# A nanobody against a halobacterial output domain

The binder covered a surface where two helices, the edge of a β-sheet and the nearby loops met on a Halobacterial output domain-containing protein from Halobacteriales. The structures and binding outcomes described here were all computed, and none was measured.

Target sequence: MSISTDLIYRLAEKTSKDPSDLPPLADVVDPTVLERVVESADDSVDLDFRYLDHEVTVSGDGTVRVNERHE

Starting nanobody sequence: QVKLEESGGGSVQTGGSLRLTCAASGRTFSLYAMGWFRQAPGKEREFVSGINKNGRNTGYADSVKGRFTISRDNAKNTVDLQMNSLKPEDTAIYYCAAALFYSVGWDFSGNAYWGQGTQVTVSS

In silico complex, binder last:
């Protein structure tokens, strides 16, 4: 299972959506950048991006934060 | 893919010790945060202990702090839980879990790999 697939399943859980209903992660984050951040294992490195109506932060440690944005 | 197998469970008397081992097979074990969770009959599964991928951050449920110690060996692809001063309320099935991504508070729900569980029984 790829790193992007694992992240999509995590985001589906946090947003209470079916994984099949989520847009491709590659539309919002470069998979190579995501892979390098995760492989760094460095919890001082964060990757921030917007996904649907949420703000997502992925740590090099694998911690994922999902914050809902309100219009 | 990661496959997880727990071992070391069994029956002990109150005050005894057990060491659980979770052996992982598959690629890139060192990319995964690891956790131990437990489920007693009639209760929801609860967090016991976690360790991040490089081993520098560990967490424990309040009920086990000071009695349990988590450790990992990325060369052997194992994570261990040393359980000391065991109490009857520690009786449960203990599950090993692995996740590339998890939420604050060692929340592994949604995308973790899980072992089959090992029974720990602590008698009075």
């Amino acid at each position: 299972m790829s790193i992007s697939t694992d992240l999509i399943y995590r985001l589906a859980e946090k947003t209470s959506k079916d994984p099949s209903d989520l847009p491709p992660l590659a539309d919002v984050v470069d998979p190579t950048v995501l892979e390098r951040v995760v492989e760094s294992a460095d919890d001082s490195v964060d990757l921030d991006f917007r996904y649907l109506d949420h703000e997502v932060t992925v740590s090099g440690d694998g911690t994922v934060r999902v914050n809902e944005r309100h219009e | 893919q990661v496959k997880l197998e727990e071992s070391g469970g069994g029956s002990v008397q109150t005050g005894g010790s057990l060491r659980l081992t979770c052996a992982a097979s598959g690629r890139t074990f060192s990319l995964y945060a690891m956790g131990w969770f437990r489920q007693a009959p009639g209760k929801e599964r609860e967090f016991v202990s976690g360790i991040n991928k490089n081993g520098r951050n560990t967490g424990y449920a309040d009920s086990v702090k000071g009695r349990f110690t988590i450790s990992r060996d990325n060369a052997k692809n194992t994570v261990d839980l040393q359980m000391n001063s065991l109490k009857p309320e520690d009786t449960a099935i203990y599950y090993c879990a692995a996740a590339l991504f998890y939420s604050v508070g060692w929340d592994f729900s949604g995308n973790a790999y899980w072992g089959q569980g090992t029974q720990v029984t602590v008698s009075s």

Residues are numbered sequentially along each chain, without an antibody numbering scheme. The nanobody's CDR3 lay across the target's first helix and the strand around Gly62 and Val64, its CDR2 met the loops bearing Ala41 and Asp61, and its CDR1 touched Glu39. Each variant was compared with the baseline, the best design up to that point.

## CDR3 at the strand edge and first helix

Arginine in place of the binder's Tyr102 came out behind in the prediction. It kept the backbone hydrogen bonds to the target's Gly62 and Val64 and turned a hydrogen bond with Asp61 into a salt bridge. However, packing on Gly62 disappeared, as did the binder's Asn52 contacts with Asp61 and Asn111 packing on Arg10. The new charge pair may have displaced more than it supplied.

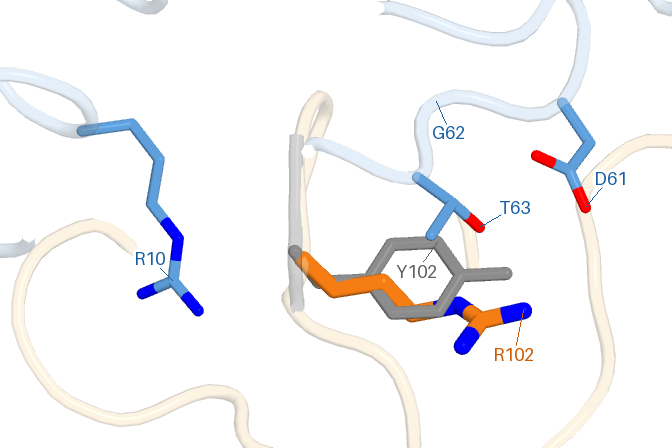
Arginine in place of Tyr102 near target Asp61 and Gly62, with the old side chain gray, the new one orange and target residues blue. Here and below, any dashes link polar atoms that lie close in one sampled model; some don't hold up in repeat predictions, and the text doesn't count them.

Lysine in place of Gly110, together with aspartate in place of Tyr113, was predicted to strengthen binding. The glycine had only grazed the target, whereas Lys110 made a backbone hydrogen bond to the target's Glu13. The binder's Ser109 switched its hydrogen bond from Arg10 to Glu13, Asn111 stopped packing on Arg10, and position 113 went from marginal contact to nothing steady. Engaging Glu13 plausibly helped, though neither swap was tested alone. Both entered the baseline.

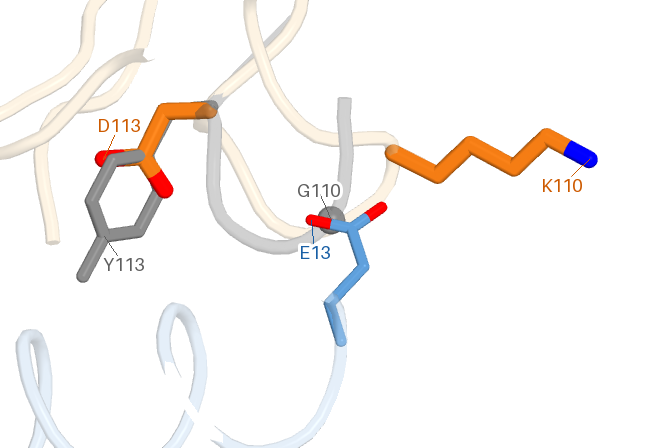
Lysine in place of Gly110 and aspartate in place of Tyr113, with target Glu13 and the old binder laid onto the new pose.

Glutamate in place of the binder's Ser103 was expected to reduce affinity. Serine had hydrogen-bonded to the target's Arg10, while glutamate packed against Arg10 and Lys14 and formed salt bridges with both. Despite the matching charges, the binder's Phe101 lost its packing on Arg10.

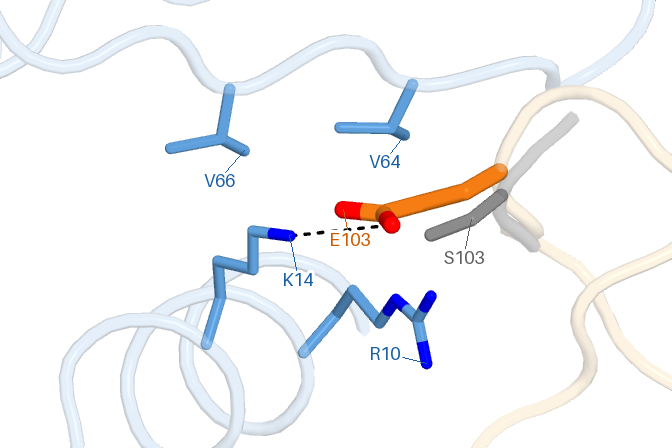
Glutamate in place of Ser103 beside target Arg10, Lys14 and Val64.

With glutamine in place of Ser103, the design also came out behind in the prediction. It packed on the same target residues and hydrogen-bonded to Lys14 instead of Arg10, and Phe101 again lost its Arg10 packing. Since charged and neutral versions both fell behind, side-chain length seemed the likelier problem.

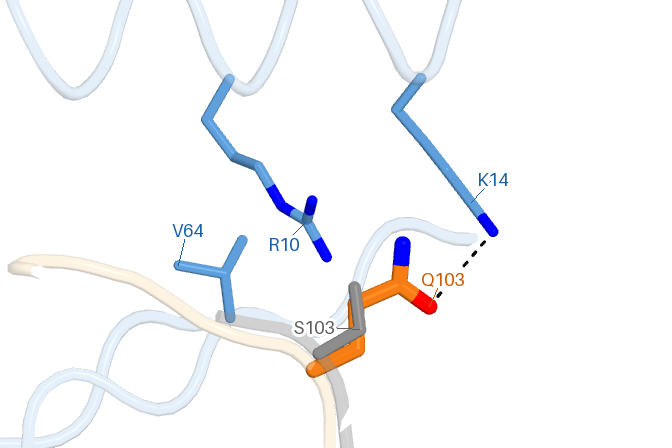
Glutamine in place of Ser103 beside target Arg10, Lys14 and Val64.

## The helix face and flanking loops

The next variant put glutamate in place of Leu31, aspartate in place of Asn57, valine in place of Ser103 and tyrosine in place of Phe108, and was predicted to weaken binding greatly. No reliable bound arrangement emerged. In the baseline, Leu31 had packed on the target's Glu39 and Asn57 had hydrogen-bonded to Asp43, so the new acids may have met like charges. Valine also removed the hydroxyl that bonded to Arg10, a residue Phe108 had only brushed. The blame could not be apportioned.

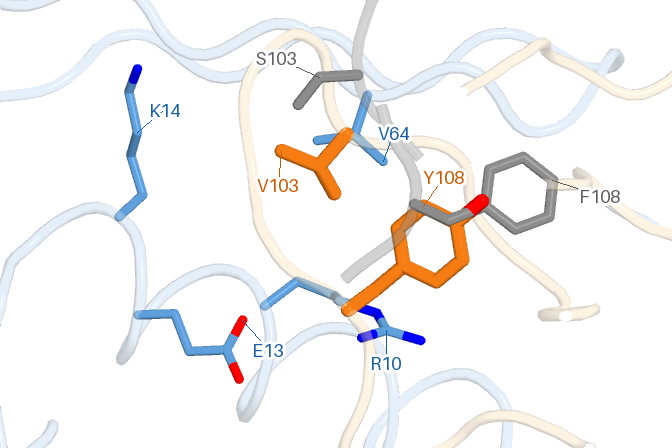
Valine in place of Ser103 and tyrosine in place of Phe108, with target Arg10, Glu13, Lys14 and Val64.

Leucine in place of Tyr102, with glycine in place of Ser109, left predicted binding about level. Leucine retained the backbone bonds to the target strand but gave up the Asp61 hydrogen bond and Gly62 packing. Glycine lost serine's contacts with Arg10 and Glu13. Perhaps in compensation, the binder's Phe101 and Phe108 gained backbone hydrogen bonds to Arg10, and Ser103 packed on Lys14. The baseline stayed unchanged.

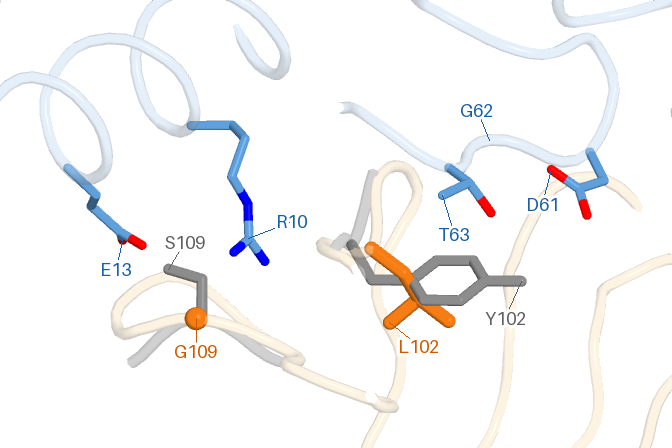
Leucine in place of Tyr102 and glycine in place of Ser109, with target Arg10, Glu13, Asp61 and Gly62.

Lysine in place of Asn52, combined with threonine in place of Ser103, was expected to reduce affinity. Lysine traded asparagine's hydrogen bond to the target's Asp61 for a salt bridge. Threonine kept the Arg10 hydrogen bond and added packing on Lys14 and Val64, while the binder's Tyr102 gained a bond to Thr63. Against these gains, its Asn54 lost a hydrogen bond to the Ala41 backbone, which suggested that CDR2 had been disturbed.

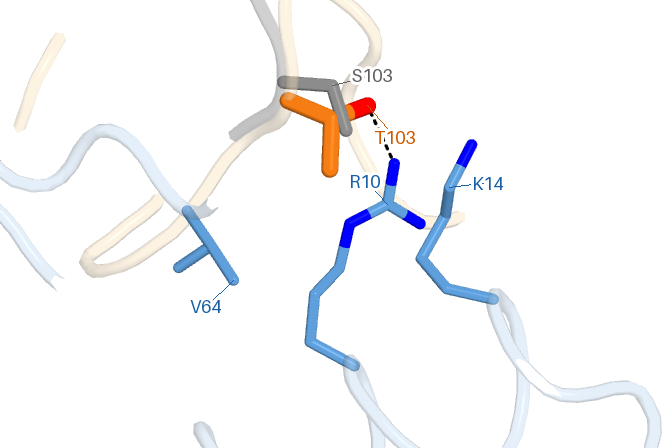
Threonine in place of Ser103 beside target Arg10, Lys14 and Val64.

A variant with leucine in place of both Arg27 and Ser103, aspartate in place of Phe108 and asparagine in place of Lys110 came out far behind in the prediction. The replaced residues had hydrogen-bonded to the target's Met1 backbone, Arg10 and Glu13, apart from Phe108, which had hardly made contact. With no dependable model of the new complex, the cause remained open.

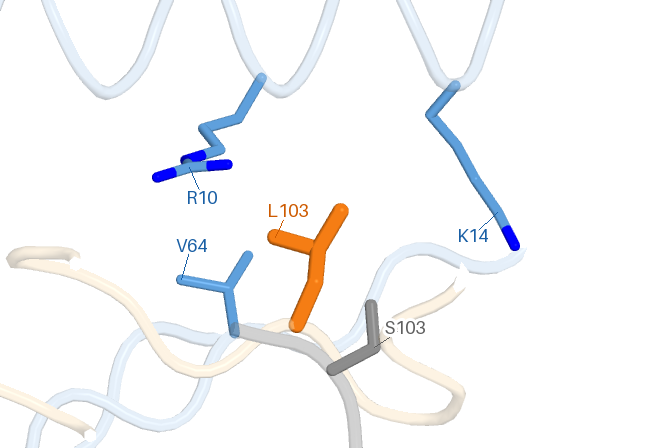
Leucine in place of Ser103 beside target Arg10, Lys14 and Val64.

## The hydrophobic pocket and the Asp61 loop

Arginine in place of the binder's Phe101 was predicted to weaken binding severely, and the variant could not be placed on the target with confidence. The ring had nestled among the target's Ile3, Leu7, Val38, Val58 and Val64, also touching Asp6, Arg10 and Gly62. Arginine probably could not shed its water to enter so nonpolar a pocket, especially beside the positive Arg10.

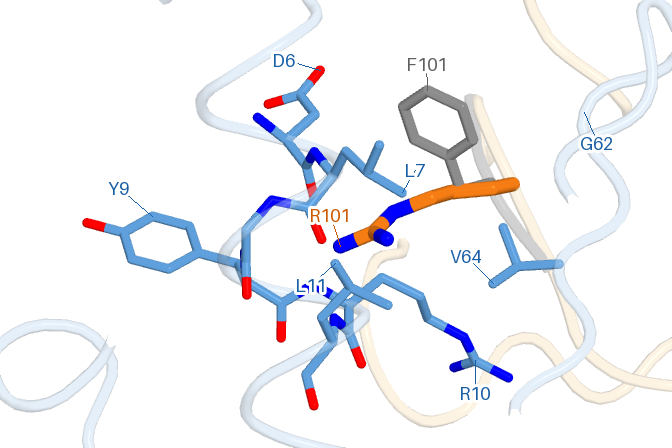
Arginine in place of Phe101 near target Leu7, Arg10, Gly62 and Val64, with the variant laid onto the earlier design's pose.

Tyrosine in place of the binder's Asn52 came out behind in the prediction. It packed on the target's Asp61 without asparagine's hydrogen bond. The binder's Tyr102 picked up a bond to the Asp61 backbone, but Asn54 lost its bond to Ala41, as it had with lysine at 52. Larger side chains here seemed to unsettle CDR2.

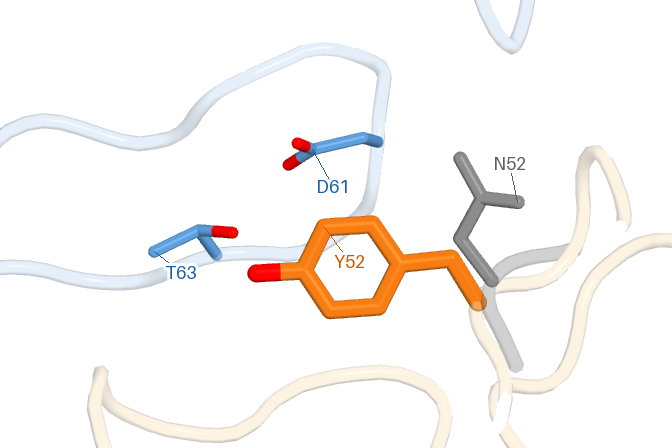
Tyrosine in place of Asn52 beside target Asp61 and Thr63.

Isoleucine in place of Arg27, paired with leucine in place of Tyr102, was expected to reduce affinity sharply. The swaps removed side chains that had hydrogen-bonded to the target's Met1 backbone and Asp61, and no trustworthy complex resulted. Leucine at 102 had been tolerated earlier, and the old contacts did not explain so large a drop.

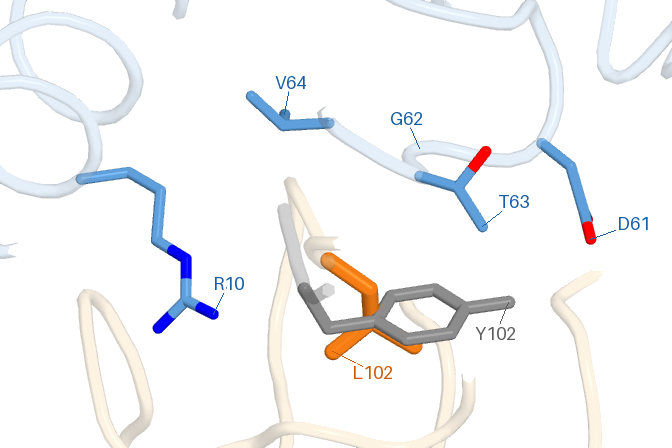
Leucine in place of Tyr102 near target Asp61, Gly62 and Val64, with the variant laid onto the earlier design's pose.

With arginine in place of Lys53 and proline in place of Lys110, the binder came out far behind in the prediction. Arginine preserved lysine's contacts with the target's Val38, Ala41, Gly60 and Asp61, and added a bond to the Asp61 backbone. Proline packed on Arg10 and Glu13 but lost the backbone hydrogen bond to Glu13. Around Arg10, the binder's Phe101, Phe108 and Ser109 gained backbone bonds, while the Asp107 salt bridge and Phe101 packing vanished. Proline's rigidity may have reshaped CDR3, although its effect was not isolated.

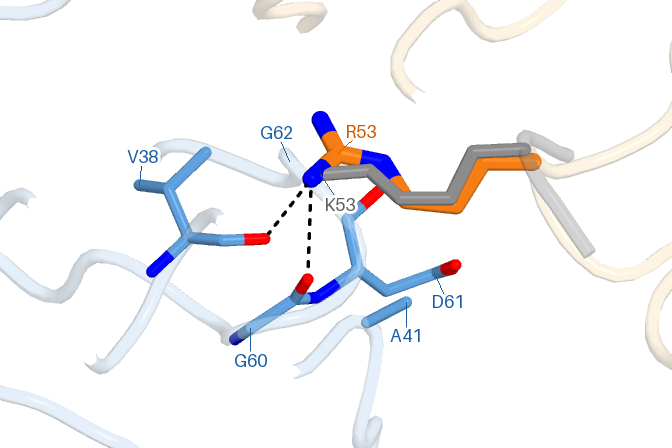
Arginine in place of Lys53 among target Val38, Ala41, Gly60 and Asp61.

## Across the CDR2 and CDR3 contacts

Isoleucine in place of Arg27, threonine in place of Ser103, glycine in place of Ser109 and tyrosine in place of Asp113 were together expected to enhance affinity. Threonine packed on the target's Arg10, Lys14 and Val64, where serine had offered a hydrogen bond to Arg10. The other new residues made little or no contact, giving up the bonds to Met1 and Glu13. Elsewhere in the binder, Arg56 gained a salt bridge to Asp43, Tyr102 bonded to Thr63, and Phe101 stopped packing on Arg10. No single swap could be credited, and the whole set became the baseline.

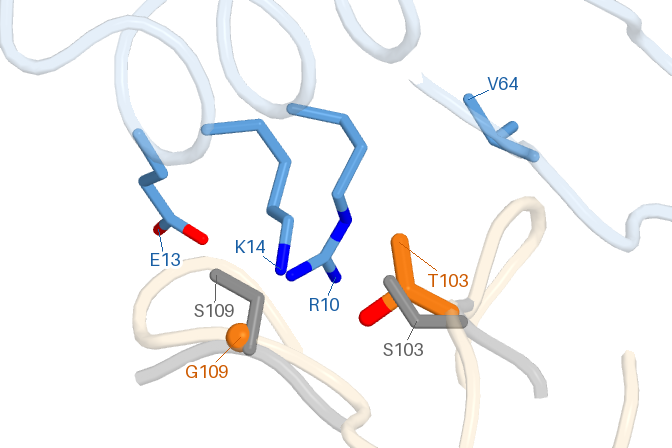
Threonine in place of Ser103 and glycine in place of Ser109, with target Arg10, Glu13, Lys14 and Val64.

Glutamate in place of the binder's Arg56 was predicted to weaken binding. The salt bridge with the target's Asp43 gave way to neighboring negative charges, and the binder's Asn52 lost its hydrogen bond to Asp61. Repulsion from this acidic loop was the likely cause.

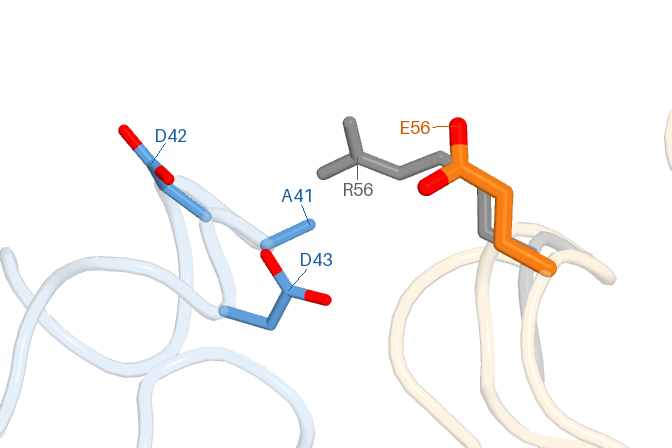
Glutamate in place of Arg56 near target Ala41, Asp42 and Asp43.

Serine in place of the binder's Lys53 came out behind in the prediction. Lysine had packed on the target's Ala41 and Asp61 while hydrogen-bonding to the Val38 and Gly60 backbones, which serine was apparently too short to do. A new salt bridge from the binder's Arg56 to Asp42 and packing of Tyr102 on Thr63 did not make up the difference.

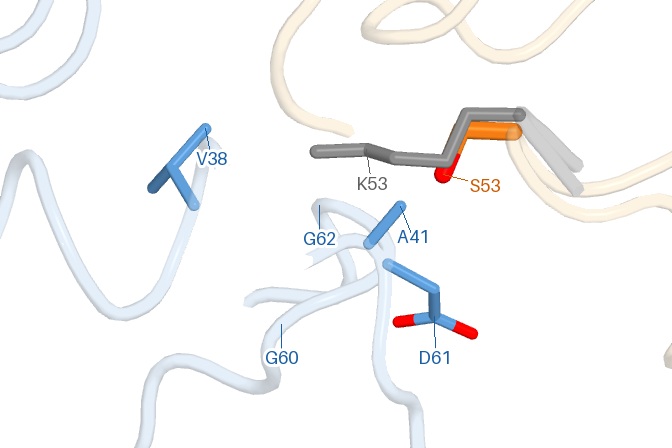
Serine in place of Lys53 among target Val38, Ala41, Gly60 and Asp61.

Arginine in place of Phe101, this time with glutamate in place of Asp107, was expected to reduce affinity greatly. Again no credible bound structure was found. Asp107 had only skimmed the target's Arg10 in this baseline, so losing the ring from the pocket was probably enough, as it had been alone.

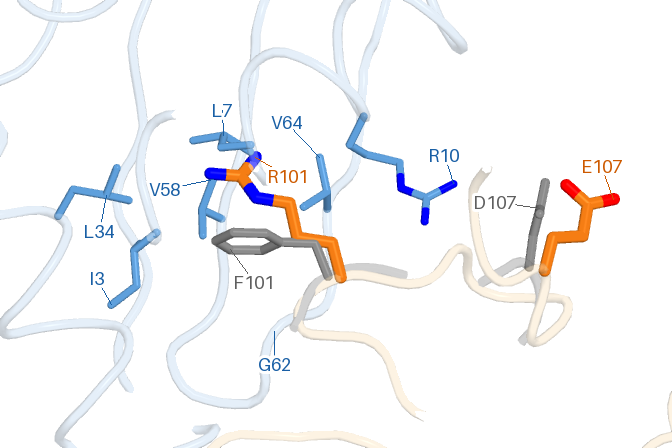
Arginine in place of Phe101 and glutamate in place of Asp107, with target Ile3, Leu7, Arg10 and Val64, and the variant laid onto the earlier design's pose.

Leucine in place of the binder's Tyr102, now on its own, was predicted to strengthen binding and was carried forward. It kept the backbone bonds to the target's Gly62 and Val64 while dropping the hydrogen bonds to Asp61 and Thr63 and the packing on Gly62. Those losses did not explain the gain. Given its earlier outcomes, leucine's value appeared to depend on the rest of the binder.

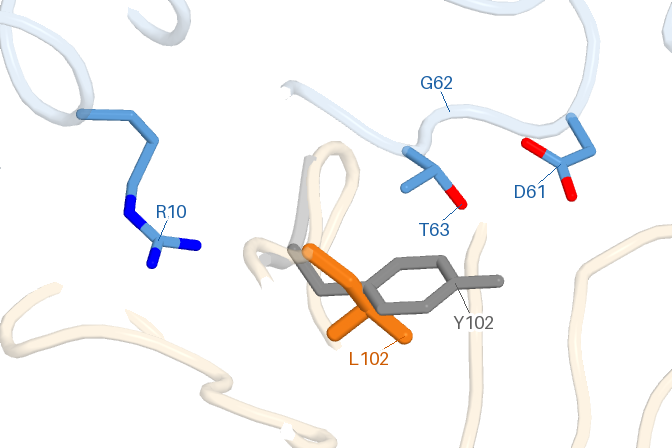
Leucine in place of Tyr102 near target Arg10, Asp61, Gly62 and Thr63.

## What the target wanted from a binder

That last variant was the best overall, with a confidently modelled interface, and came out far ahead of the start in the prediction. It carried Ile27, Leu102, Thr103, Gly109 and Lys110, with position 113 back at tyrosine.

Final nanobody sequence: QVKLEESGGGSVQTGGSLRLTCAASGITFSLYAMGWFRQAPGKEREFVSGINKNGRNTGYADSVKGRFTISRDNAKNTVDLQMNSLKPEDTAIYYCAAALFLTVGWDFGKNAYWGQGTQVTVSS

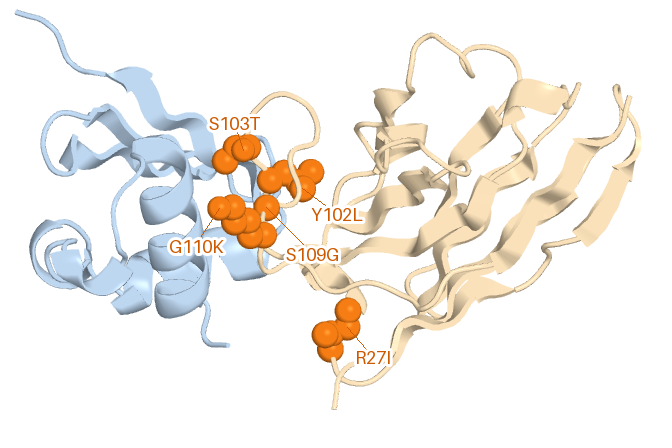
The final complex, with the target pale blue, the binder pale orange and side chains that differ from the start as orange spheres.

The predictions favored a hydrophobic ring at binder position 101 in the pocket between the target's helices and sheet, with Leu100 packed alongside. They favored backbone pairing from position 102 to the target's Gly62 and Val64, where leucine sufficed in the final setting. The target's Arg10 and Glu13 were best met by a small hydroxyl-bearing residue at binder position 103, with Asp107, Phe108 and Lys110 supplying backbone bonds and Asp107 a salt bridge. In CDR2, the predictions favored compact asparagine at 52, the reach of lysine at 53 and a positive charge at 56 facing the target's Asp43.

They disfavored arginine at binder positions 101 and 102, long side chains at 103, bulk at 52, a short residue at 53 and an acid at 56. Proline at 110 and purely hydrophobic residues at 103 were suspect, but appeared only alongside other swaps. A new salt bridge was not enough to improve predicted binding when neighboring contacts were lost with it.